Mutations in a minibinder against a Halapricum transcriptional regulator

The binder covered a largely nonpolar helical surface, bordered by strands and polar loops, on a helix-turn-helix transcriptional regulator from Halapricum. All structures and outcomes described here were computed predictions, unverified by measurement.

Target sequence, possibly one domain of the protein: MGPESISDESHGTTMPEGPPITATLAVEPPPEADCVVVSEANNIDIQDHNLTFSRSAGGNSLEDGTCHTNVVEEDEGVFSDRYVQSDIESDCFCLVFHEVDCVPSIERVQGNRIVVSVLLPDRETLRELVQRLRDVGSSVDVYGITQSNAESSESIVMDLTDITDKQREALTVAVEEGYYETPRKADLEVLADRLDISKSAVSQRLKSIESKLIHKLVDHWSMD

Starting three-helix binder: SELRELLRRMKRAIRRGNPKEFKELYEELENKEERAEERGDEEKIQEVESVHREIIKELAELIQ

Modelled complex:
Amino acid sequence: MGPESISDESHGTTMPEGPPITATLAVEPPPEADCVVVSEANNIDIQDHNLTFSRSAGGNSLEDGTCHTNVVEEDEGVFSDRYVQSDIESDCFCLVFHEVDCVPSIERVQGNRIVVSVLLPDRETLRELVQRLRDVGSSVDVYGITQSNAESSESIVMDLTDITDKQREALTVAVEEGYYETPRKADLEVLADRLDISKSAVSQRLKSIESKLIHKLVDHWSMD
Amino acid sequence: SELRELLRRMKRAIRRGNPKEFKELYEELENKEERAEERGDEEKIQEVESVHREIIKELAELIQ
Repeated sequence: MGPESISDESHGTTMPEGPPITATLAVEPPPEADCVVVSEANNIDIQDHNLTFSRSAGGNSLEDGTCHTNVVEEDEGVFSDRYVQSDIESDCFCLVFHEVDCVPSIERVQGNRIVVSVLLPDRETLRELVQRLRDVGSSVDVYGITQSNAESSESIVMDLTDITDKQREALTVAVEEGYYETPRKADLEVLADRLDISKSAVSQRLKSIESKLIHKLVDHWSMD
Repeated sequence: SELRELLRRMKRAIRRGNPKEFKELYEELENKEERAEERGDEEKIQEVESVHREIIKELAELIQ
């Protein structure tokens, strides 16, 4: 009874399932990461960011990489570029993007958060990326997901930027406590205690984000 | 059951990125809810509420 069962997988084939996904993530690296993108571009837009890797002369590791960042600065209405280069440390969260099947593009820095657009083959890869970013100590919010429908010229575009941090927190807690399970494993009082707010405040936050999520699928999508 | 099949199709529409199909299925769910409420069919009302919770859970997992 070997483990060579092939019943549920395409052995030897790595083709993605379903249409590709573009996601927009907000990543807050841990403070100890010493990320040059955050430190140099804080409150400033990023025009270009690239990672390059070279094999070291005596090594076989591709982890000896360089972070190249072109930061746009504004001073009294005048825009100028500043180029920054830094060695990549082994704990740099950008290495996660290199290890997962994705194409990242850093768009901007918002405070301590780096906004990254990523192209991925499927939703499972997005879940892996987010988990691995969190595993290295980063906080990750998904700001938007675009997924093309191969059967039509339309795409689902979920612009999540109108969802507040408080609403995201409430939804996360509700899922974790089993509020959406059948039967429910938590009621509003459990959630309110965990969030340290009133039951009515929890209820309002959950109803608001639930409505926003449904409306993004039912009433609106963006096509090009 | 009828509502479980509807739920399965709605989850599939979310995963495939098919907004027109999802909208049609969601309207069907709303219609079933309305009819159940009109008849006072408490078992069906509870089943519809369960479907709503499962859909929100699916969407929450997508954005987490």

Residues numbered above 100 belong to the target, and the rest to the binder unless stated otherwise. Each trial was made on, and compared with, the working design, meaning the best so far.

Trial 1 changed Arg15 to Gln, Arg53 to Ala and Leu62 to Glu. Arg15 had made a backbone hydrogen bond to Gln147, Arg53 had hydrogen-bonded to Thr182 and the Glu181 backbone, and Leu62 had touched Arg123 and Ile145. The variant was predicted to bind worse. Glu62 formed a salt bridge with Arg123, but Gln15 lost contact and Ala53 touched only Tyr180. The lost hydrogen bonds may have outweighed the new charge pair.

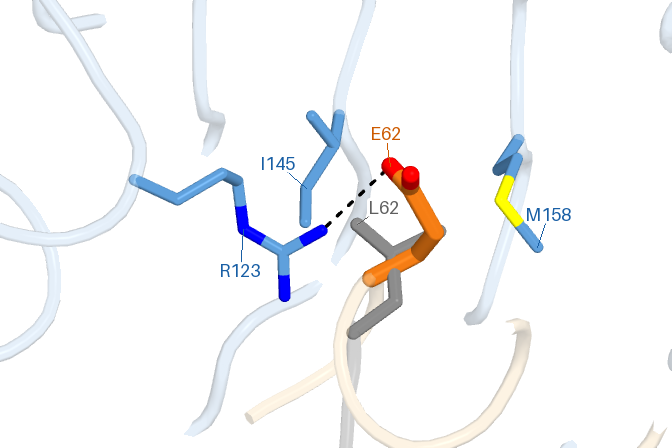
Leu62 to Glu, with the old side chain gray, the new one orange, and target Arg123, Ile145 and Met158 blue. The close-ups each come from a single predicted structure, whose polar contacts are dashed; some don't hold up in repeat predictions, and the text doesn't count them.

Trial 2 changed Asn18 to Trp, Lys23 to Ile and Arg53 to Leu. Asn18 had grazed Asn149, Glu151 and Ile156, Lys23 had rested on Val218, and Arg53 had held the Thr182 loop. The computed result was a large regression. No reliable pose emerged to explain it, although leucine cannot supply arginine's side-chain hydrogen bonds.

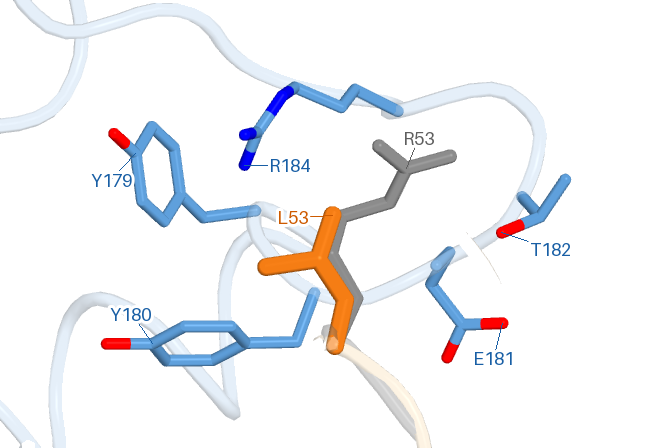
Arg53 to Leu, overlaid on the earlier pose, beside target Tyr180, Glu181 and Thr182.

Trial 3 changed Pro19 to Ile, Glu33 to Lys and Leu59 to Ile. Pro19 had touched Ile156 and Trp221, Leu59 had touched Leu213 and Leu217, and Glu33 had no steady partner. Bearing these mutations, the binder was expected to bind about as strongly, and they were not kept. Ile59 retained both partners and Ile19 retained Ile156, so similar nonpolar packing apparently sufficed.

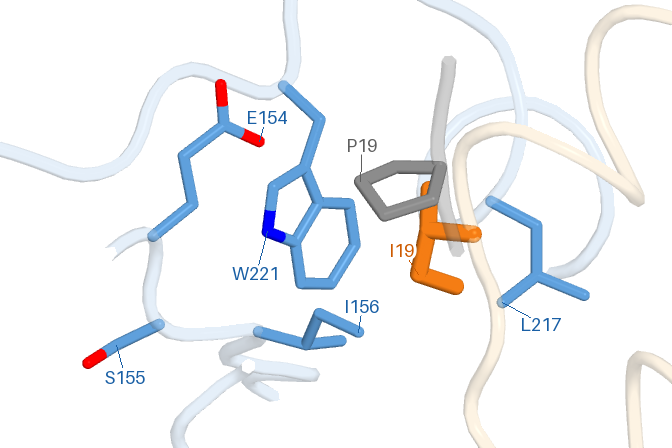
Pro19 to Ile beside target Ile156 and Trp221.

Trial 4 changed Asn18, lying near Glu151, to Asp, and Lys57, salt-bridged to Glu181, to Ile. The model suggested lower affinity than before. The pose shifted, Asp18 made no steady contact, and Ile57 leaned on Tyr180. Removing a salt bridge and placing an acid near Glu151 could each have contributed.

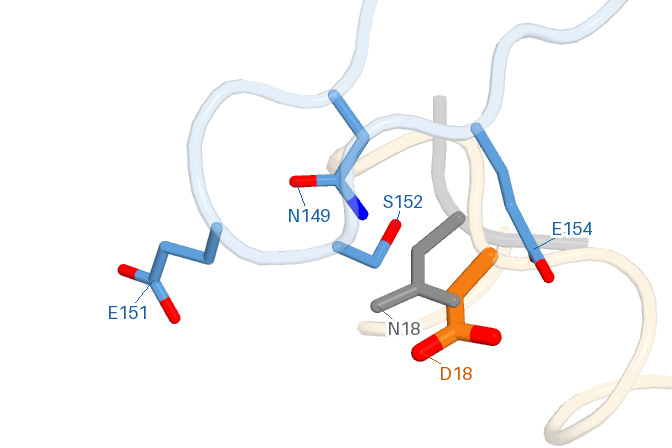
Asn18 to Asp beside target Asn149, Glu151 and Glu154.

Trial 5 changed Gly17 to Asn, Asn18 to His and Leu62 to Val. The two loop residues had skimmed Asn149 and Ile156, while Leu62 had spanned Arg123 and Ile145. Predicted binding was worse. Asn17 settled against Gln147 and Ile156, but His18 found no partner and the shorter Val62 missed Ile145. Losing glycine's backbone freedom may also have mattered.

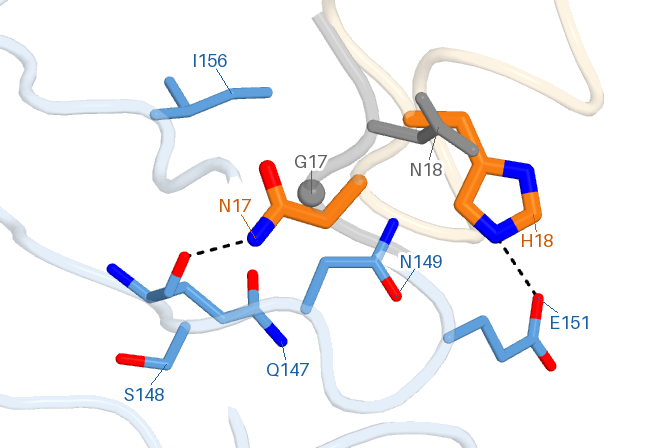
Gly17 to Asn and Asn18 to His beside target Gln147, Glu151 and Ile156.

Trial 6 changed Asn18 to Arg, Lys20 to Arg and His52 to Tyr. Asn18 had only brushed the Glu151 region, as Lys20 had Glu154 and Trp221, and His52 had no steady contact. The computed result was an improvement, and this variant became the working design. Arg18 formed a salt bridge with Glu151 and Arg20 another with Glu154, while Arg16 gained a backbone hydrogen bond to Asn149. Tyr52 remained unengaged. Long, positive side chains probably suited this acidic edge, although no mutation was tested alone.

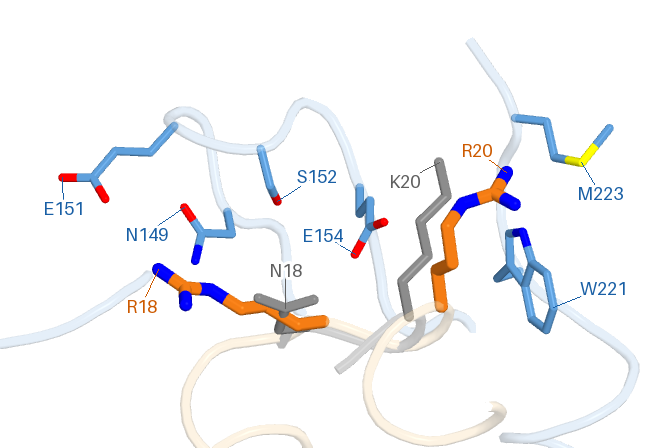
Asn18 to Arg and Lys20 to Arg beside target Glu151 and Glu154.

Trial 7 changed Phe22, which lay against Leu217 and Val218, to Glu, and Ile63, which lay against Leu160 and Leu213, to Val. With these substitutions, the binder was expected to bind less strongly. Glu22 turned to Arg123, His220 and Trp221, and Val63 moved to Ile163 and Leu171. The new contacts probably failed to repay the loss of packing on the nonpolar helix.

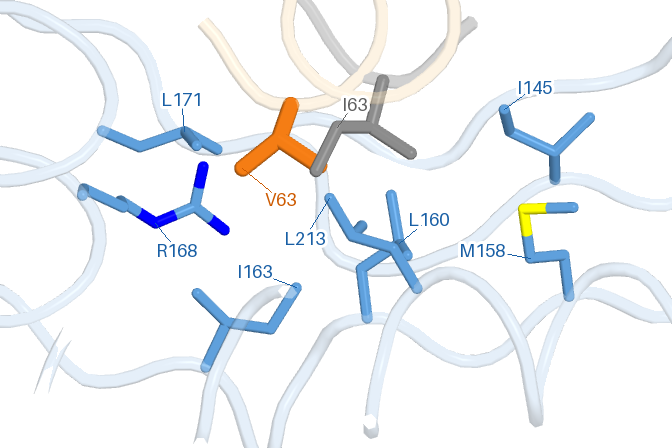
Ile63 to Val among target Leu160, Ile163, Leu171 and Leu213.

Trial 8 changed Arg20, the partner of Glu154, to His, and Glu54, in slight contact with Tyr180 and Thr182, to Leu. Modelled affinity fell. Leu54 stayed marginal and His20 lost the salt bridge, plausibly because histidine is shorter and mostly uncharged.

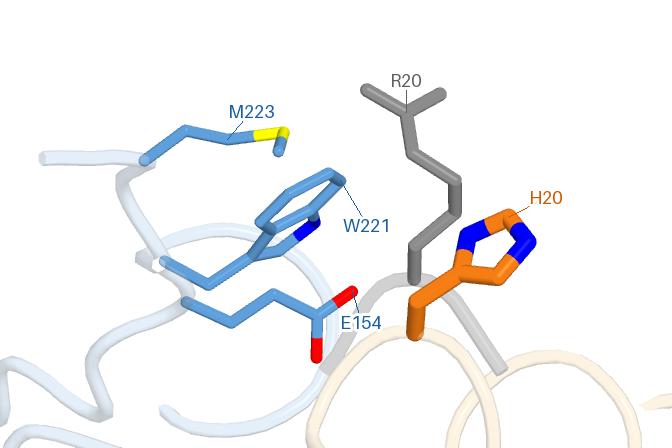
Arg20 to His beside target Glu154 and Trp221.

Trial 9 changed Gly17, which skimmed the stretch from Gln147 to Ile156, to Gln, and Leu59, seated on Leu213, Ile214 and Leu217, to Ser. The variant was predicted to bind far worse. In a shifted pose, Gln17 touched Ile156, Ser59 kept only Leu213, and the backbone bonds to Gln147 and Asn149 disappeared. A small polar serine likely left the nonpolar surface poorly covered.

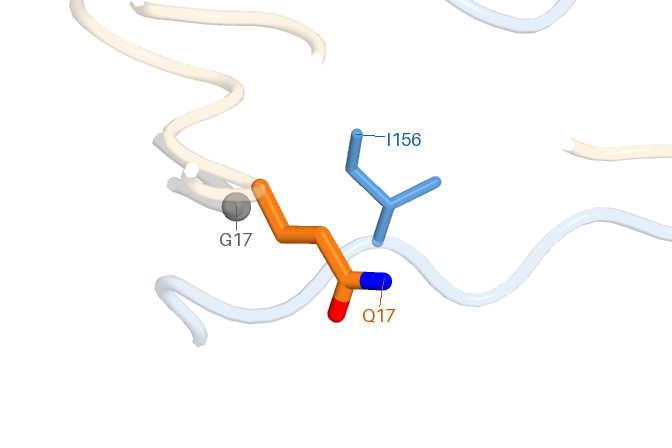
Gly17 to Gln beside target Ile156, with the old binder overlaid on the new pose.

Trial 10 changed Glu21, which grazed Glu154, to Tyr, and Ile56, nestled among Tyr180, Glu210 and Ile214, to Leu. The prediction was a large regression from the working design. Isoleucine's branching may have mattered, but without a trustworthy pose the cause remained unresolved.

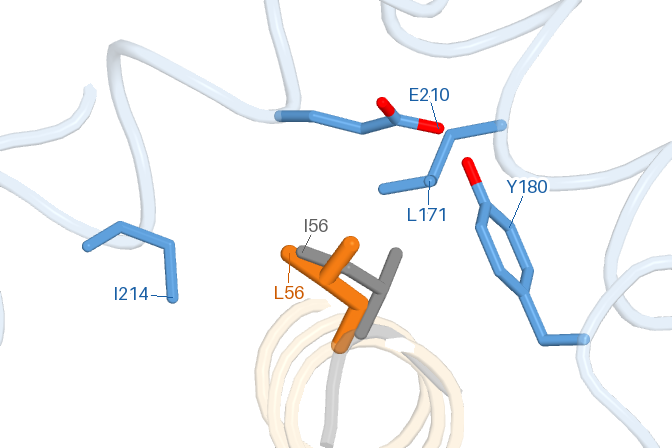
Ile56 to Leu with target Tyr180, Glu210 and Ile214.

Trial 11 changed Arg16, backbone-bonded to Asn149, to Phe, and Ser50, resting on Thr182, to Leu. So altered, the binder had about the same expected binding strength, and the working design stood. Both new residues only brushed those partners, and Arg15 lost its bond to Gln147. Gains elsewhere, including a hydrogen bond from Gln64 to Thr172, may have compensated.

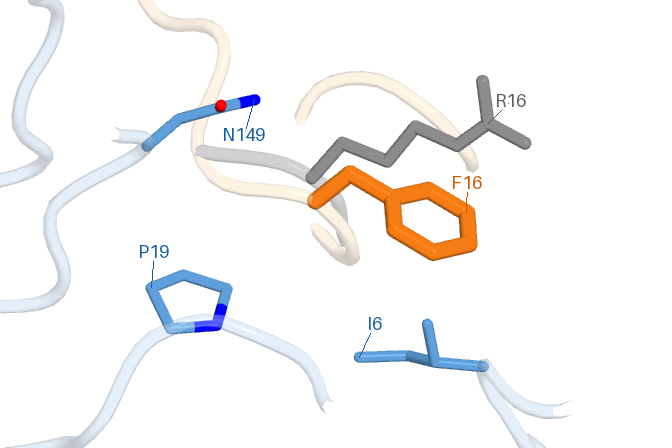
Arg16 to Phe beside the target's Ile6, Pro19 and Asn149.

Trial 12 changed Lys23, lying across Val218 and Trp221, to Ile, and Lys57, now only loosely touching Tyr180 and Glu181, to Arg. The model put affinity lower than before. Arg57 reached Tyr180, but Ile23 scarcely met Val218, suggesting that lysine's long, flexible chain had provided useful packing.

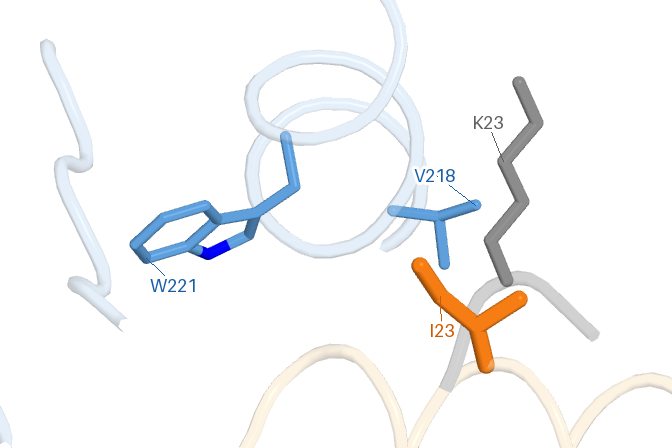
Lys23 to Ile beside target Val218 and Trp221.

Trial 13 changed Pro19 to Leu, Phe22 to Ile and Arg53 to Gln. Pro19 had covered Glu154 through Ile156 and Trp221, Phe22 had covered Leu217 and Val218, and Arg53 had bonded to Thr182. Predicted binding was far worse. Leu19 kept only Ile156 and Trp221, Ile22 traded Val218 for Trp221, and Gln53 touched only Tyr180. Losses at separate sites probably added up.

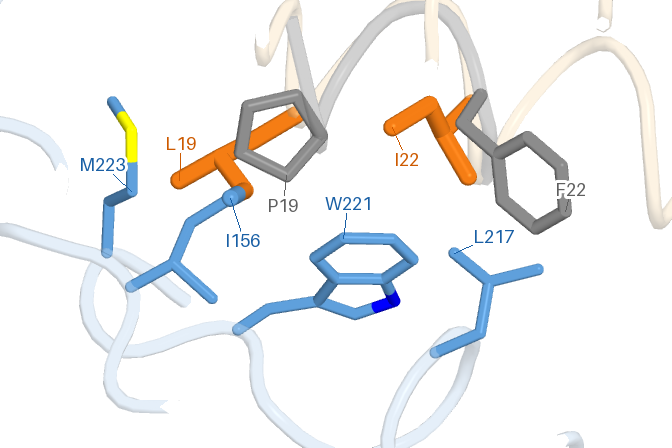
Pro19 to Leu and Phe22 to Ile near target Ile156, Leu217 and Trp221, with the old binder overlaid on the new pose.

Trial 14 changed Phe22 to Met and Arg53 to His, starting from those same contacts. The computed result was a steep regression. Met22 kept Leu217 but not Val218, and His53 bonded to Arg184 instead of Thr182. The backbone bonds to Gln147 and Asn149 also vanished, so the smaller side chains may have unsettled the wider interface.

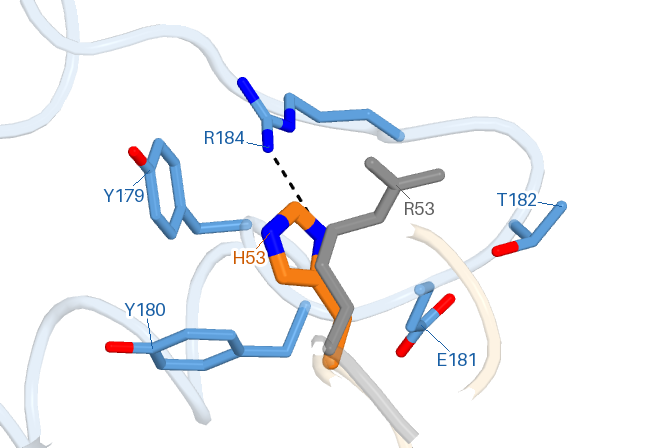
Arg53 to His beside target Tyr180, Thr182 and Arg184.

Trial 15 changed Arg4 to Glu, Pro19 to Ile and Lys23 to Arg. Arg4 had no steady partner, Pro19 had joined the Glu154 strand to Trp221, and Lys23 had touched Val218 and Trp221. Carrying these mutations, the binder was expected to bind less strongly. Arg23 kept both partners, but Ile19 touched only Glu154. Isoleucine had been tolerated in trial 3, where it still reached Ile156, so losing that contact may have mattered.

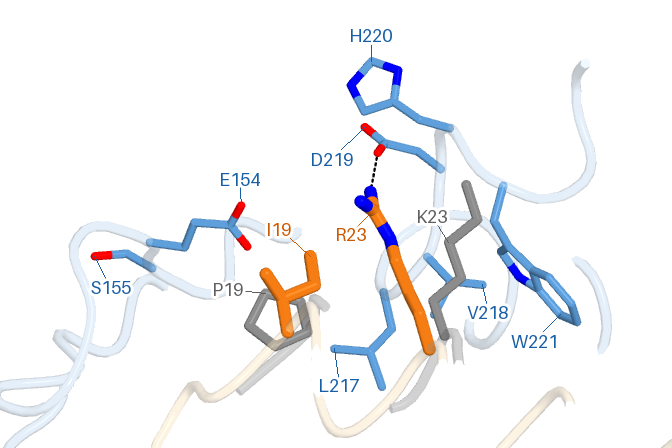
Pro19 to Ile and Lys23 to Arg beside target Glu154, Val218 and Trp221.

Trial 16 changed Leu62, which leaned on Arg123, to Asp, and Gln64, by then without steady contact, to Leu. The model suggested higher affinity, and both mutations were kept. Asp62 formed salt bridges with Arg123 and Arg127, and Glu61 also paired with Arg127. Leu64 settled on Leu171, Thr172 and Val175, its backbone bonding to Arg134. Charge matching and added nonpolar packing probably both helped, although they were not tested separately.

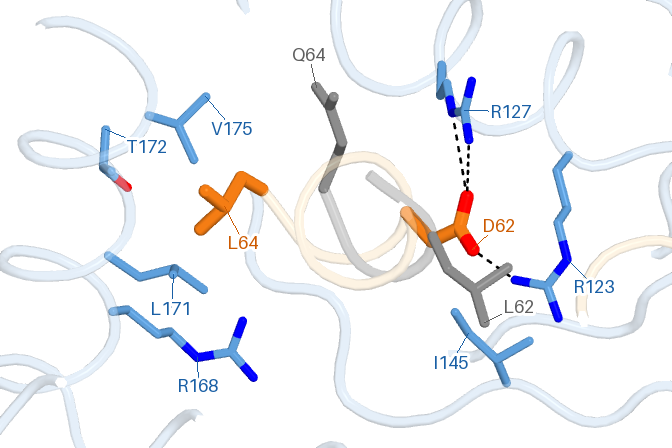
Leu62 to Asp and Gln64 to Leu beside target Arg123, Arg127, Leu171 and Val175.

The best design came from trial 16 and was predicted to be far better than the start. It carried Asn18 to Arg, Lys20 to Arg, His52 to Tyr, Leu62 to Asp and Gln64 to Leu.

Final sequence: SELRELLRRMKRAIRRGRPREFKELYEELENKEERAEERGDEEKIQEVESVYREIIKELAEDIL

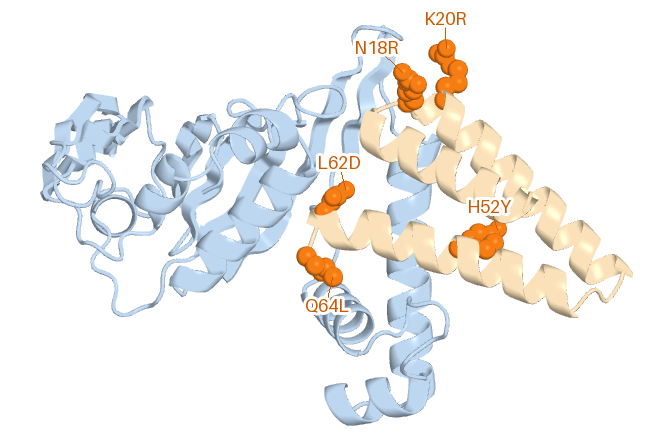
The final complex, with the target pale blue, the binder pale orange and the mutated side chains as orange spheres.

The predictions favored a nonpolar center, with binder Ile14, Phe22, Tyr26, Ile56, Leu59 and Ile63 covering target Leu213, Ile214, Leu217 and Val218, supported by Pro19 and Lys23. Around it, they favored Arg53 at the Thr182 loop, acids at 61 and 62 facing Arg123 and Arg127, and leucine at 64. Arginines at 18 and 20 suited the acidic edge, although only Arg20 held a salt bridge in the final model. They disfavored polar residues at 22 or 59, isoleucine at 23, and replacement of Gly17, Phe22, Arg53 or Ile56, with the caution that every mutation was tried alongside others.